The binder, an antibody Fv, covers a mixed patch on HNT1 from Hepatospora eriocheir. The patch takes in the target's N-terminal tail, a short helix bearing both greasy and acidic side chains, a strand with its following loop, and an acidic stretch nearer the C-terminus.

Target sequence: MKQSCIFCDILKDNKNIIYQTDKVFVLFDRYPRSNSHFLIIPKEHSPHLTIVKDNDLSETILLAKRIAQFLGMNSYNICQNNVFGQIINHFHLHLIEANESGNVLSEEKDLDQNEYEKIVKEKTLLFRDLY

Starting design: VH: EVQLVQSGAEVKKPGASVKVSCKASGYTLRNDKMYWVRQAPGQGLEWIGEIYVYFFFTNFNEKFKSRATLTVDTSTSTAYLELSSLRSEDTAVYYCARSDDEDYWGQGTLVTVSS VL: DIQMTQSPSSLSASVGDRVTITCKASQNISKYLAWFQQKPGKAPKGLIRSADKLESGVPSRFSGSGSGTDFTLTISSLQPEDFATYYCQQKYDEVTTFGQGTKVEIK

Backbone model:
């Protein structure tokens, strides 16, 4: 049964996913707050933290950890919103590196389609070596 | 107040392209899903496709997939439908519609394709 | 694609009549169905979302019901401004489709 959810639709179409496992996938945020602003998303649709299956939650946070290690992040935040501040009602972690391009408190950059697709290609190639 | 204001009527020759604009106001376009519908004279509504603005994600009616392009310029809050390789059968009123909590429709844009 | 079939294609009715329009989906669409009203020369106007939820500003004489494959729009007491064409639309699939329309005319 299909329910309208942009993350579920992206997963089905398999476009612009920079990395994925059996249970989790990674997107670059369209409105990034730094040049390293990733969304780490369980494939199974659950709206909020308290509903996410334990195994999905574990794999999601562990993948965020691996990405931070892989990219050598020294300063970063992990953010997760439930209802308040949650734009897309599908559980996801924000991983936001703080560097010269921005941080979690920075204004969002409104990427156009060409800029976004270029970044997605770049990150996809980079993440081929994640493990 | 939410409003969708479309560009004016167009007359095109077969084989040309048309680009219809839809300017949104009264809300932030960011998380919106916008879709396009056309209506040929005396006919029903035909869905063309949709765009999820946040990720530029598009879905199309297969009939239009090879000829239609949907884009958004978020700096101007304007969505665009471009339809190429026009035929006389493409003569219709083209509507943009917002697909968030409630449906809002543009006023329509008449596109006439004639030789 | 999910086909949406409306019945009847047209009907004639008098002011005050109860009008029923049906919409049948070619597969289960849960409650992801909308109803629209269109008057000549005007854009469609949303009436019902999620099969049975009235849009803002729509008179209470309009109601929707159904789930799965069979859906109904009811106008409890037809008013002069209700003579129009009505469309259903499934919003279940990523490729959405409309019914062919039902024209409600003055008897």
């Amino acid at each position: 049964m299909k329910q309208s959810c942009i993350f579920c639709d992206i997963l089905k179409d398999n476009k612009n996913i920079i990395y994925q496992t059996d249970k989790v996938f990674v997107l670059f945020d369209r409105y990034p707050r730094s040049n390293s602003h990733f969304l780490i998303i369980p494939k199974e649709h659950s709206p909020h933290l308290t509903i996410v299956k334990d195994n999905d939650l574990s794999e999601t946070i562990l993948l965020a950890k691996r990405i931070a290690q892989f990219l050598g992040m020294n300063s970063y935040n992990i953010c997760q919103n439930n209802v308040f501040g949650q734009i897309i009602n599908h559980f996801h972690l924000h991983l936001i590196e703080a560097n010269e391009s921005g941080n979690v408190l920075s204004e969002e950059k409104d990427l156009d389609q060409n800029e976004y697709e270029k970044i997605v290609k770049e990150k996809t190639l980079l993440f081929r070596d994640l493990y | 107040e939410v409003q969708l204001v479309q560009s004016g009527a167009e007359v095109k020759k077969p084989g040309a392209s048309v680009k219809v604009s839809c300017k949104a106001s009264g809300y932030t376009l960011r998380n919106d899903k916008m879709y396009w519908v056309r209506q040929a004279p005396g006919q029903g509504l035909e869905w063309i496709g949709e765009i999820y603005v946040y990720f530029f994600f598009t879905n199309f009616n297969e009939k239009f997939k090879s000829r239609a392009t949907l884009t958004v310029d978020t700096s101007t809050s304007t969505a665009y439908l471009e339809l190429s390789s026009l035929r006389s059968e493409d003569t219709a009123v083209y509507y943009c519609a917002r697909s968030d909590d409630e449906d809002y429709w543009g006023q329509g844009t008449l596109v006439t394709v004639s030789s | 694609d999910i086909q949406m079939t409306q019945s009847p294609s047209s009907l004639s009715a008098s002011v005050g009549d109860r009008v029923t329009i049906t919409c049948k989906a070619s597969q289960n669409i849960s409650k992801y169905l909308a109803w629209f009203q269109q008057k000549p020369g005007k854009a469609p106007k949303g009436l019902i979302r999620s099969a049975d939820k009235l849009e803002s500003g729509v008179p209470s004489r309009f109601s929707g019901s159904g789930s799965g494959t069979d859906f109904t729009l009811t106008i409890s007491s037809l008013q002069p401004e209700d003579f129009a064409t009505y469309y259903c639309q499934q919003k279940y699939d990523e490729v959405t489709t409309f019914g062919q329309g039902t024209k409600v005319e003055i008897k």

All structures here, and every gain, loss or tie in binding, are computational estimates rather than measurements. Numbering runs sequentially along each chain, not by an antibody scheme. Binder residues are labelled VH or VL, and unlabelled ones belong to the target.

## Step 1: VH F57L

VH F57, in CDR-H2, lies along the target's first helix, against I6, D9, I10 and D13. Carrying VH F57L, the binder is predicted to interact more weakly than the starting design. The variant has no reliable pose, so leucine's contacts are unknown, though it may cover less of the helix than a flat ring does.

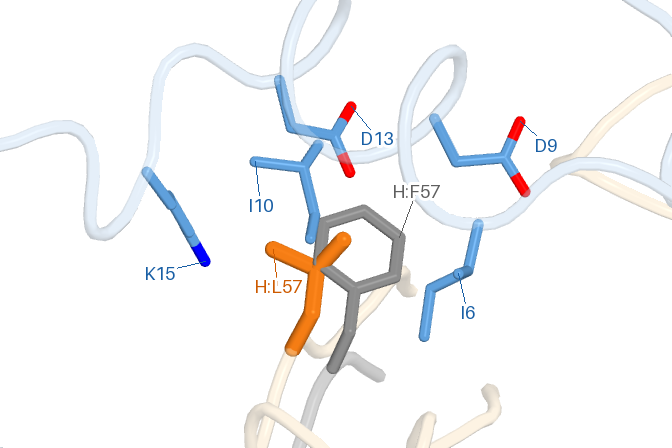
VH F57L beside target I6, D9, I10 and D13, with the old side chain in gray, the new one in orange and target residues in blue. Only one of the repeated predictions is pictured each time, with dashes for its possible hydrogen bonds; the discussion ignores those that don't recur across predictions.

## Step 2: VH F56D

Next door, VH F56 rests on the target's R30, D112, Q113 and Y116. Predicted affinity for the VH F56D variant goes down. Its placement is uncertain, but aspartate plausibly gives up the ring's packing while bringing negative charge toward D112.

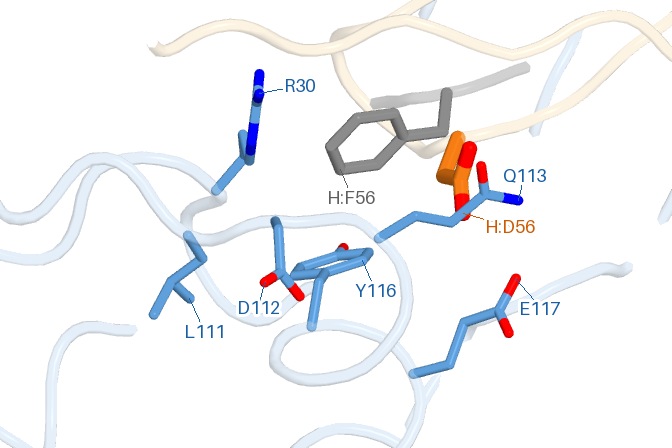
VH F56D laid onto the earlier design's pose, near target R30, D112, Q113 and Y116.

## Step 3: VL D93L

VL D93, in CDR-L3, forms a salt bridge with K2 on the target's tail. I'd call VL D93L a predicted loser for binding. No dependable pose emerges, so the explanation is tentative: leucine cannot pair with the lysine's charge.

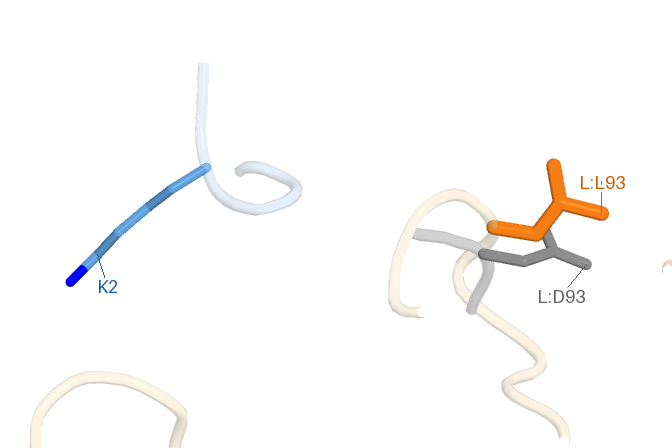
VL D93L near target K2.

## Step 4: VH F55L

VH F55 reaches from CDR-H2 into a largely hydrophobic site, touching the target's F7, I10, L27, R30 and Y116. Given VH F55L, modelled binding drops. The pose is again in doubt, but leucine may simply be too small to span this site.

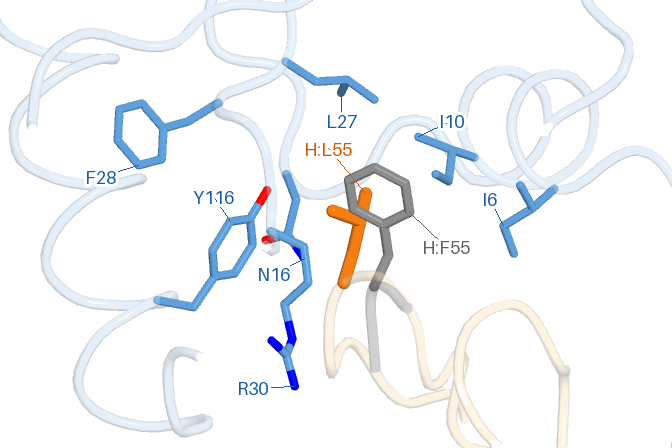
VH F55L among target residues including I10, L27, R30 and Y116.

## Step 5: VH F56L

This mutation swaps the ring lying on target R30, D112, Q113 and Y116 for an aliphatic side chain. With VH F56L, the computed interaction is weaker than that of the starting design, and the pose is unresolved. Since aspartate and leucine both fall short, I suspect the site favors an aromatic face, which can lie flat against arginine or tyrosine.

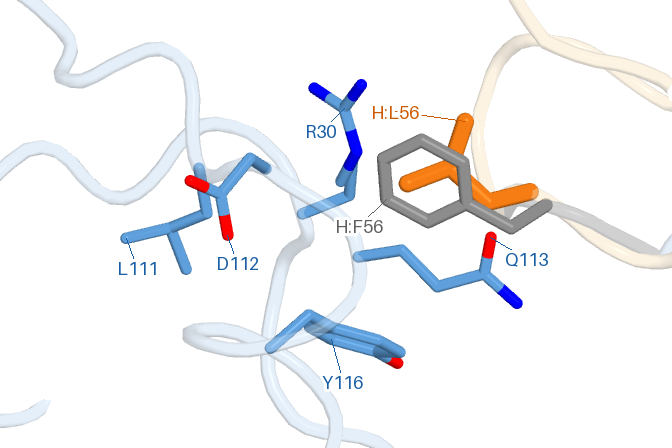
VH F56L near target R30, D112, Q113 and Y116.

## Step 6: VL Y92H

VL Y92, in CDR-L3, leans against K2. Predicted affinity for the VL Y92H variant falls. Without a trustworthy pose, I can only suggest that the smaller, more polar ring offers the lysine less surface. The starting sequence is still the best design so far.

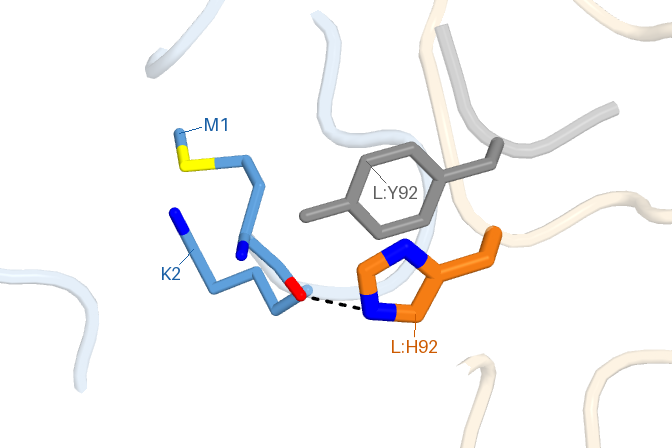
VL Y92H beside target M1 and K2.

## Step 7: VL E94R

VL E94, also in CDR-L3, makes salt bridges with K2 and K12 but sits close to the like-charged D9. I'd call VL E94R a predicted winner, and it carries forward.

The arginine packs against D9 and forms a salt bridge with D13, though it now has K12 as a like-charged neighbor. VH F57 picks up K15, while VL Y92 and VL D93 lose K2 and VH Y54 loses a backbone hydrogen bond to target R30. Matching the helix's acidic face apparently outweighs those costs.

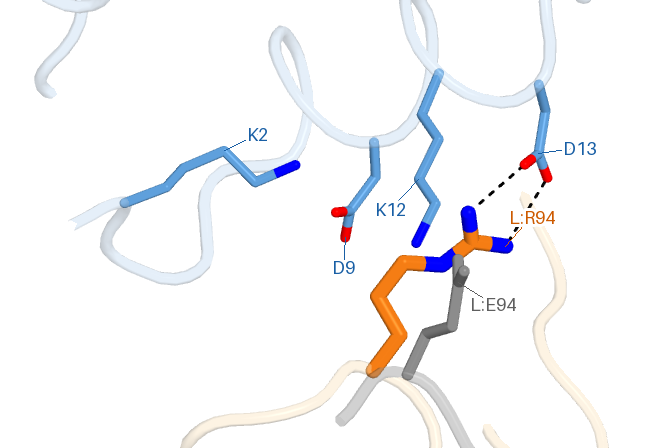
VL E94R with target K2, D9, K12 and D13.

## Step 8: VL K91L

VL K91, in CDR-L3, has no consistent contact with the target. Given VL K91L, predicted binding rises sharply, and the mutation joins VL E94R in the best design so far.

The leucine makes no lasting contact in this model either. VL Y32 gains packing on K2, while VH F57 lets go of K15 and VL Y92 of M1. These shifts don't explain so large a gain. Possibly, removing a positive charge makes this region more welcoming to the tail and its lysine.

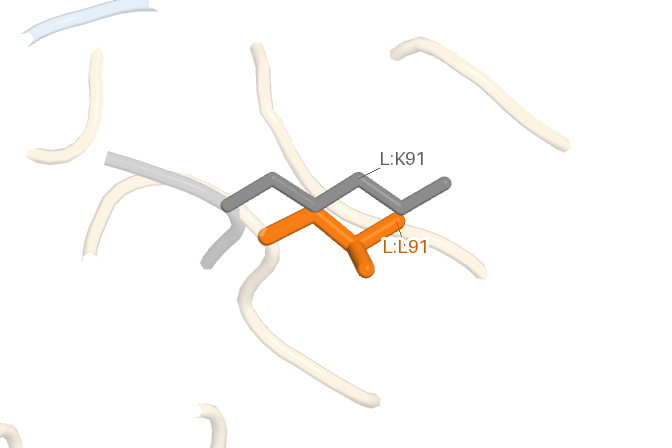
VL K91L, with no target residue close enough to be drawn.

## Step 9: VH F57R

The VH F57 ring still lies across I6, D9, I10 and D13. Carrying VH F57R, the binder is expected to hold the target far more weakly than the best design so far.

Arginine keeps I6 and D9 and forms a salt bridge with D13, but I10 is lost. Among other shifts, VH K33 pairs with D9 while VL R94 stops doing so, and the acidic VH E50 ends up near D9. Together with the leucine result, this suggests that broad aromatic packing matters more here than another charge pair.

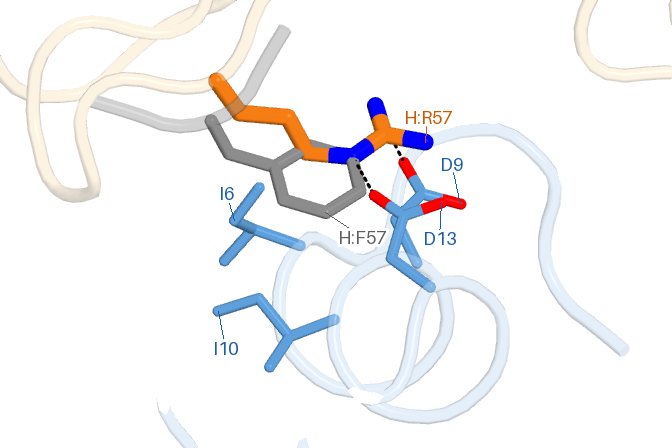
VH F57R against target I6, D9, I10 and D13.

## Step 10: VH K33Y

VH K33, in CDR-H1, only grazes S4. Predicted affinity for the VH K33Y variant goes up substantially, so it is kept alongside both VL mutations.

The tyrosine packs on K2. The likely benefit is twofold: a ring supports the lysine's long hydrocarbon stem, and a positive charge disappears from its neighborhood.

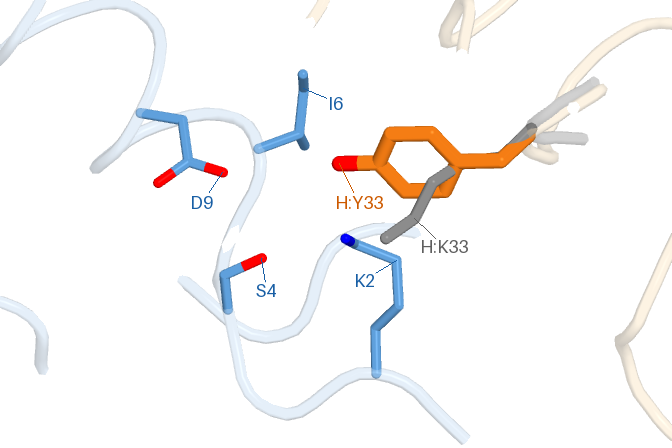
VH K33Y with target K2, S4, I6 and D9.

## Step 11: VH N31H

VH N31, in CDR-H1, touches I87 in a target loop. I'd call VH N31H about neutral for predicted binding, and asparagine stays. Histidine meets the same isoleucine and nothing else, which probably explains the tie.

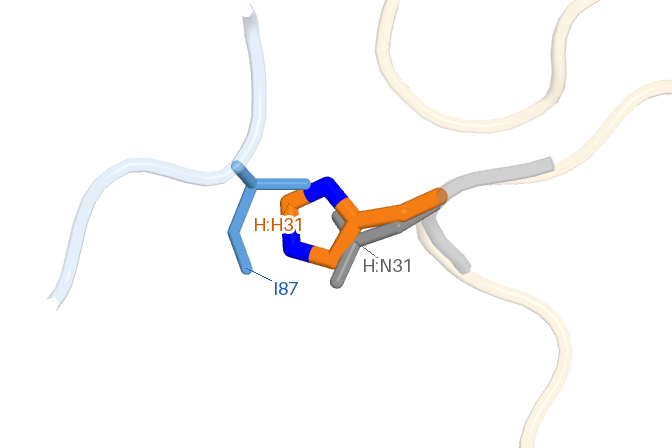
VH N31H next to target I87.

## Step 12: VL Y32L

VL Y32, in CDR-L1, sits against K2 and Q3. Given VL Y32L, computed binding drops below that of the best design so far.

Leucine retains Q3 but not K2, and a backbone-to-backbone hydrogen bond that VL L91 has by now formed with Q3 disappears. The ring may help hold the tail where that bond can form.

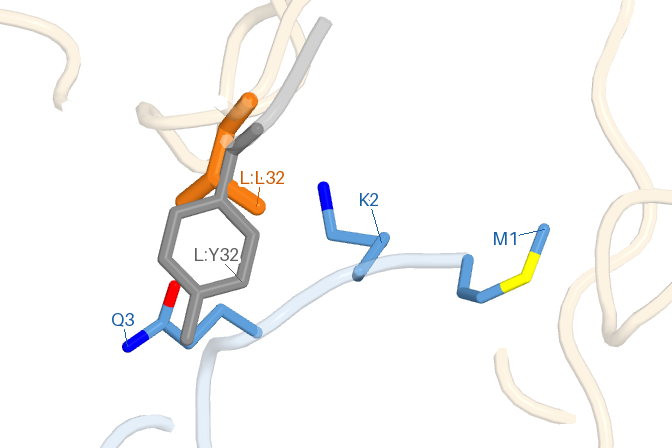
VL Y32L beside target M1, K2 and Q3.

## Step 13: VH R30W

VH R30, in CDR-H1, packs on the target's Y31 and forms a salt bridge with E108. Carrying VH R30W, the binder makes a much weaker predicted interaction than the best design so far.

Tryptophan finds no stable partner. VH Y33 trades its K2 packing for a hydrogen bond to D9, and VH F55 gains I88. Arginine probably suits this spot because it can both lie against a ring and pair with an acid.

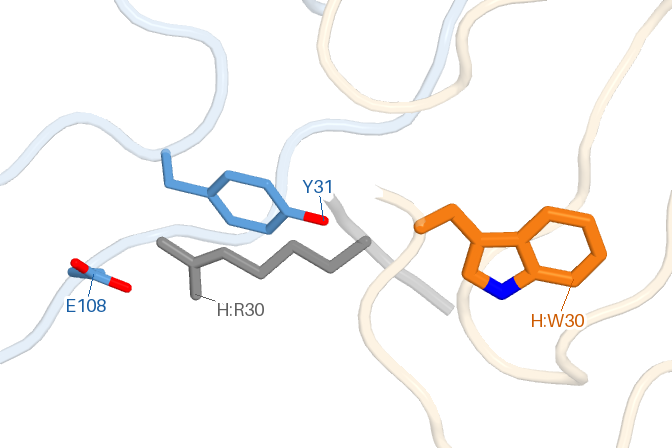
VH R30W near target Y31 and E108.

## Step 14: VL L91W

In the best design so far, VL L91 now packs on M1 and K2, with its backbone hydrogen-bonded to that of Q3. Predicted affinity for the VL L91W variant goes down steeply.

Tryptophan touches K2 and Q3 but loses M1 and the backbone bond. VH Y35 gains contacts with the tail, while VH Y33 leaves K2, and VH Y54 and VH T74 lose hydrogen bonds to target R30. The bulk seems to displace the tail and disturb the wider fit. With lysine also trailing leucine, this position appears to prefer a moderate, uncharged side chain.

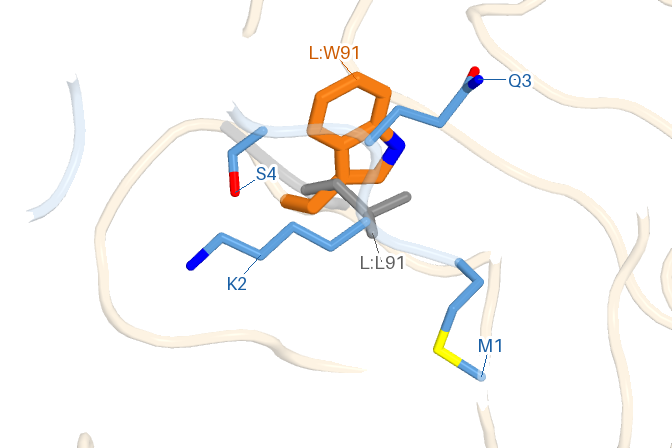
VL L91W with target M1, K2, Q3 and S4, the old binder laid onto the new pose.

## What this target wants

The best design overall combines VH K33Y with VL K91L/E94R. It is predicted to bind far better than the start, and its interface is modelled with confidence.

Final design: VH: EVQLVQSGAEVKKPGASVKVSCKASGYTLRNDYMYWVRQAPGQGLEWIGEIYVYFFFTNFNEKFKSRATLTVDTSTSTAYLELSSLRSEDTAVYYCARSDDEDYWGQGTLVTVSS VL: DIQMTQSPSSLSASVGDRVTITCKASQNISKYLAWFQQKPGKAPKGLIRSADKLESGVPSRFSGSGSGTDFTLTISSLQPEDFATYYCQQLYDRVTTFGQGTKVEIK

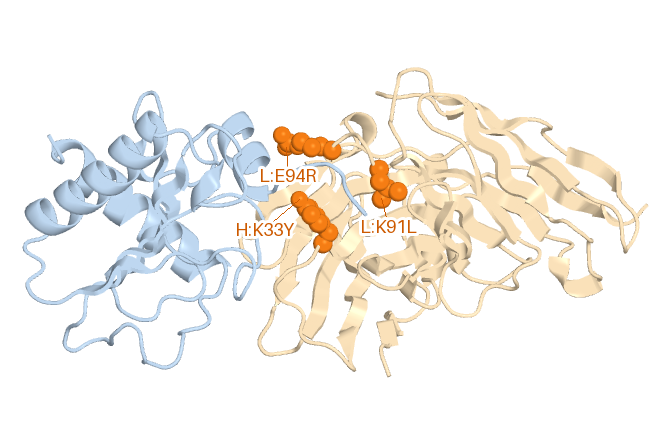
The whole final complex, with the target in pale blue, the binder in pale orange and the side chains that differ from the start as orange spheres.

The predictions favor keeping the CDR-H2 phenylalanines: VH F55 against F7, I10, L27 and L39, VH F56 between target R30 and Y116, and VH F57 along the first helix. Every replacement tried scores lower, though mostly with uncertain poses.

Around the tail, they favor tyrosines at VH 33, VL 32 and VL 92, and leucine at VL 91. VH E50 supplies K2's salt bridge in the final model. Arginine is preferred at VL 94, facing D9 and D13, and at VH 30, facing Y31 and E108, while VH 31 accepts asparagine or histidine.

The things to avoid, by these predictions, are lysine at VH 33 or VL 91, tryptophan at VL 91 or VH 30, and trading a well-packed aromatic ring for leucine or a charge.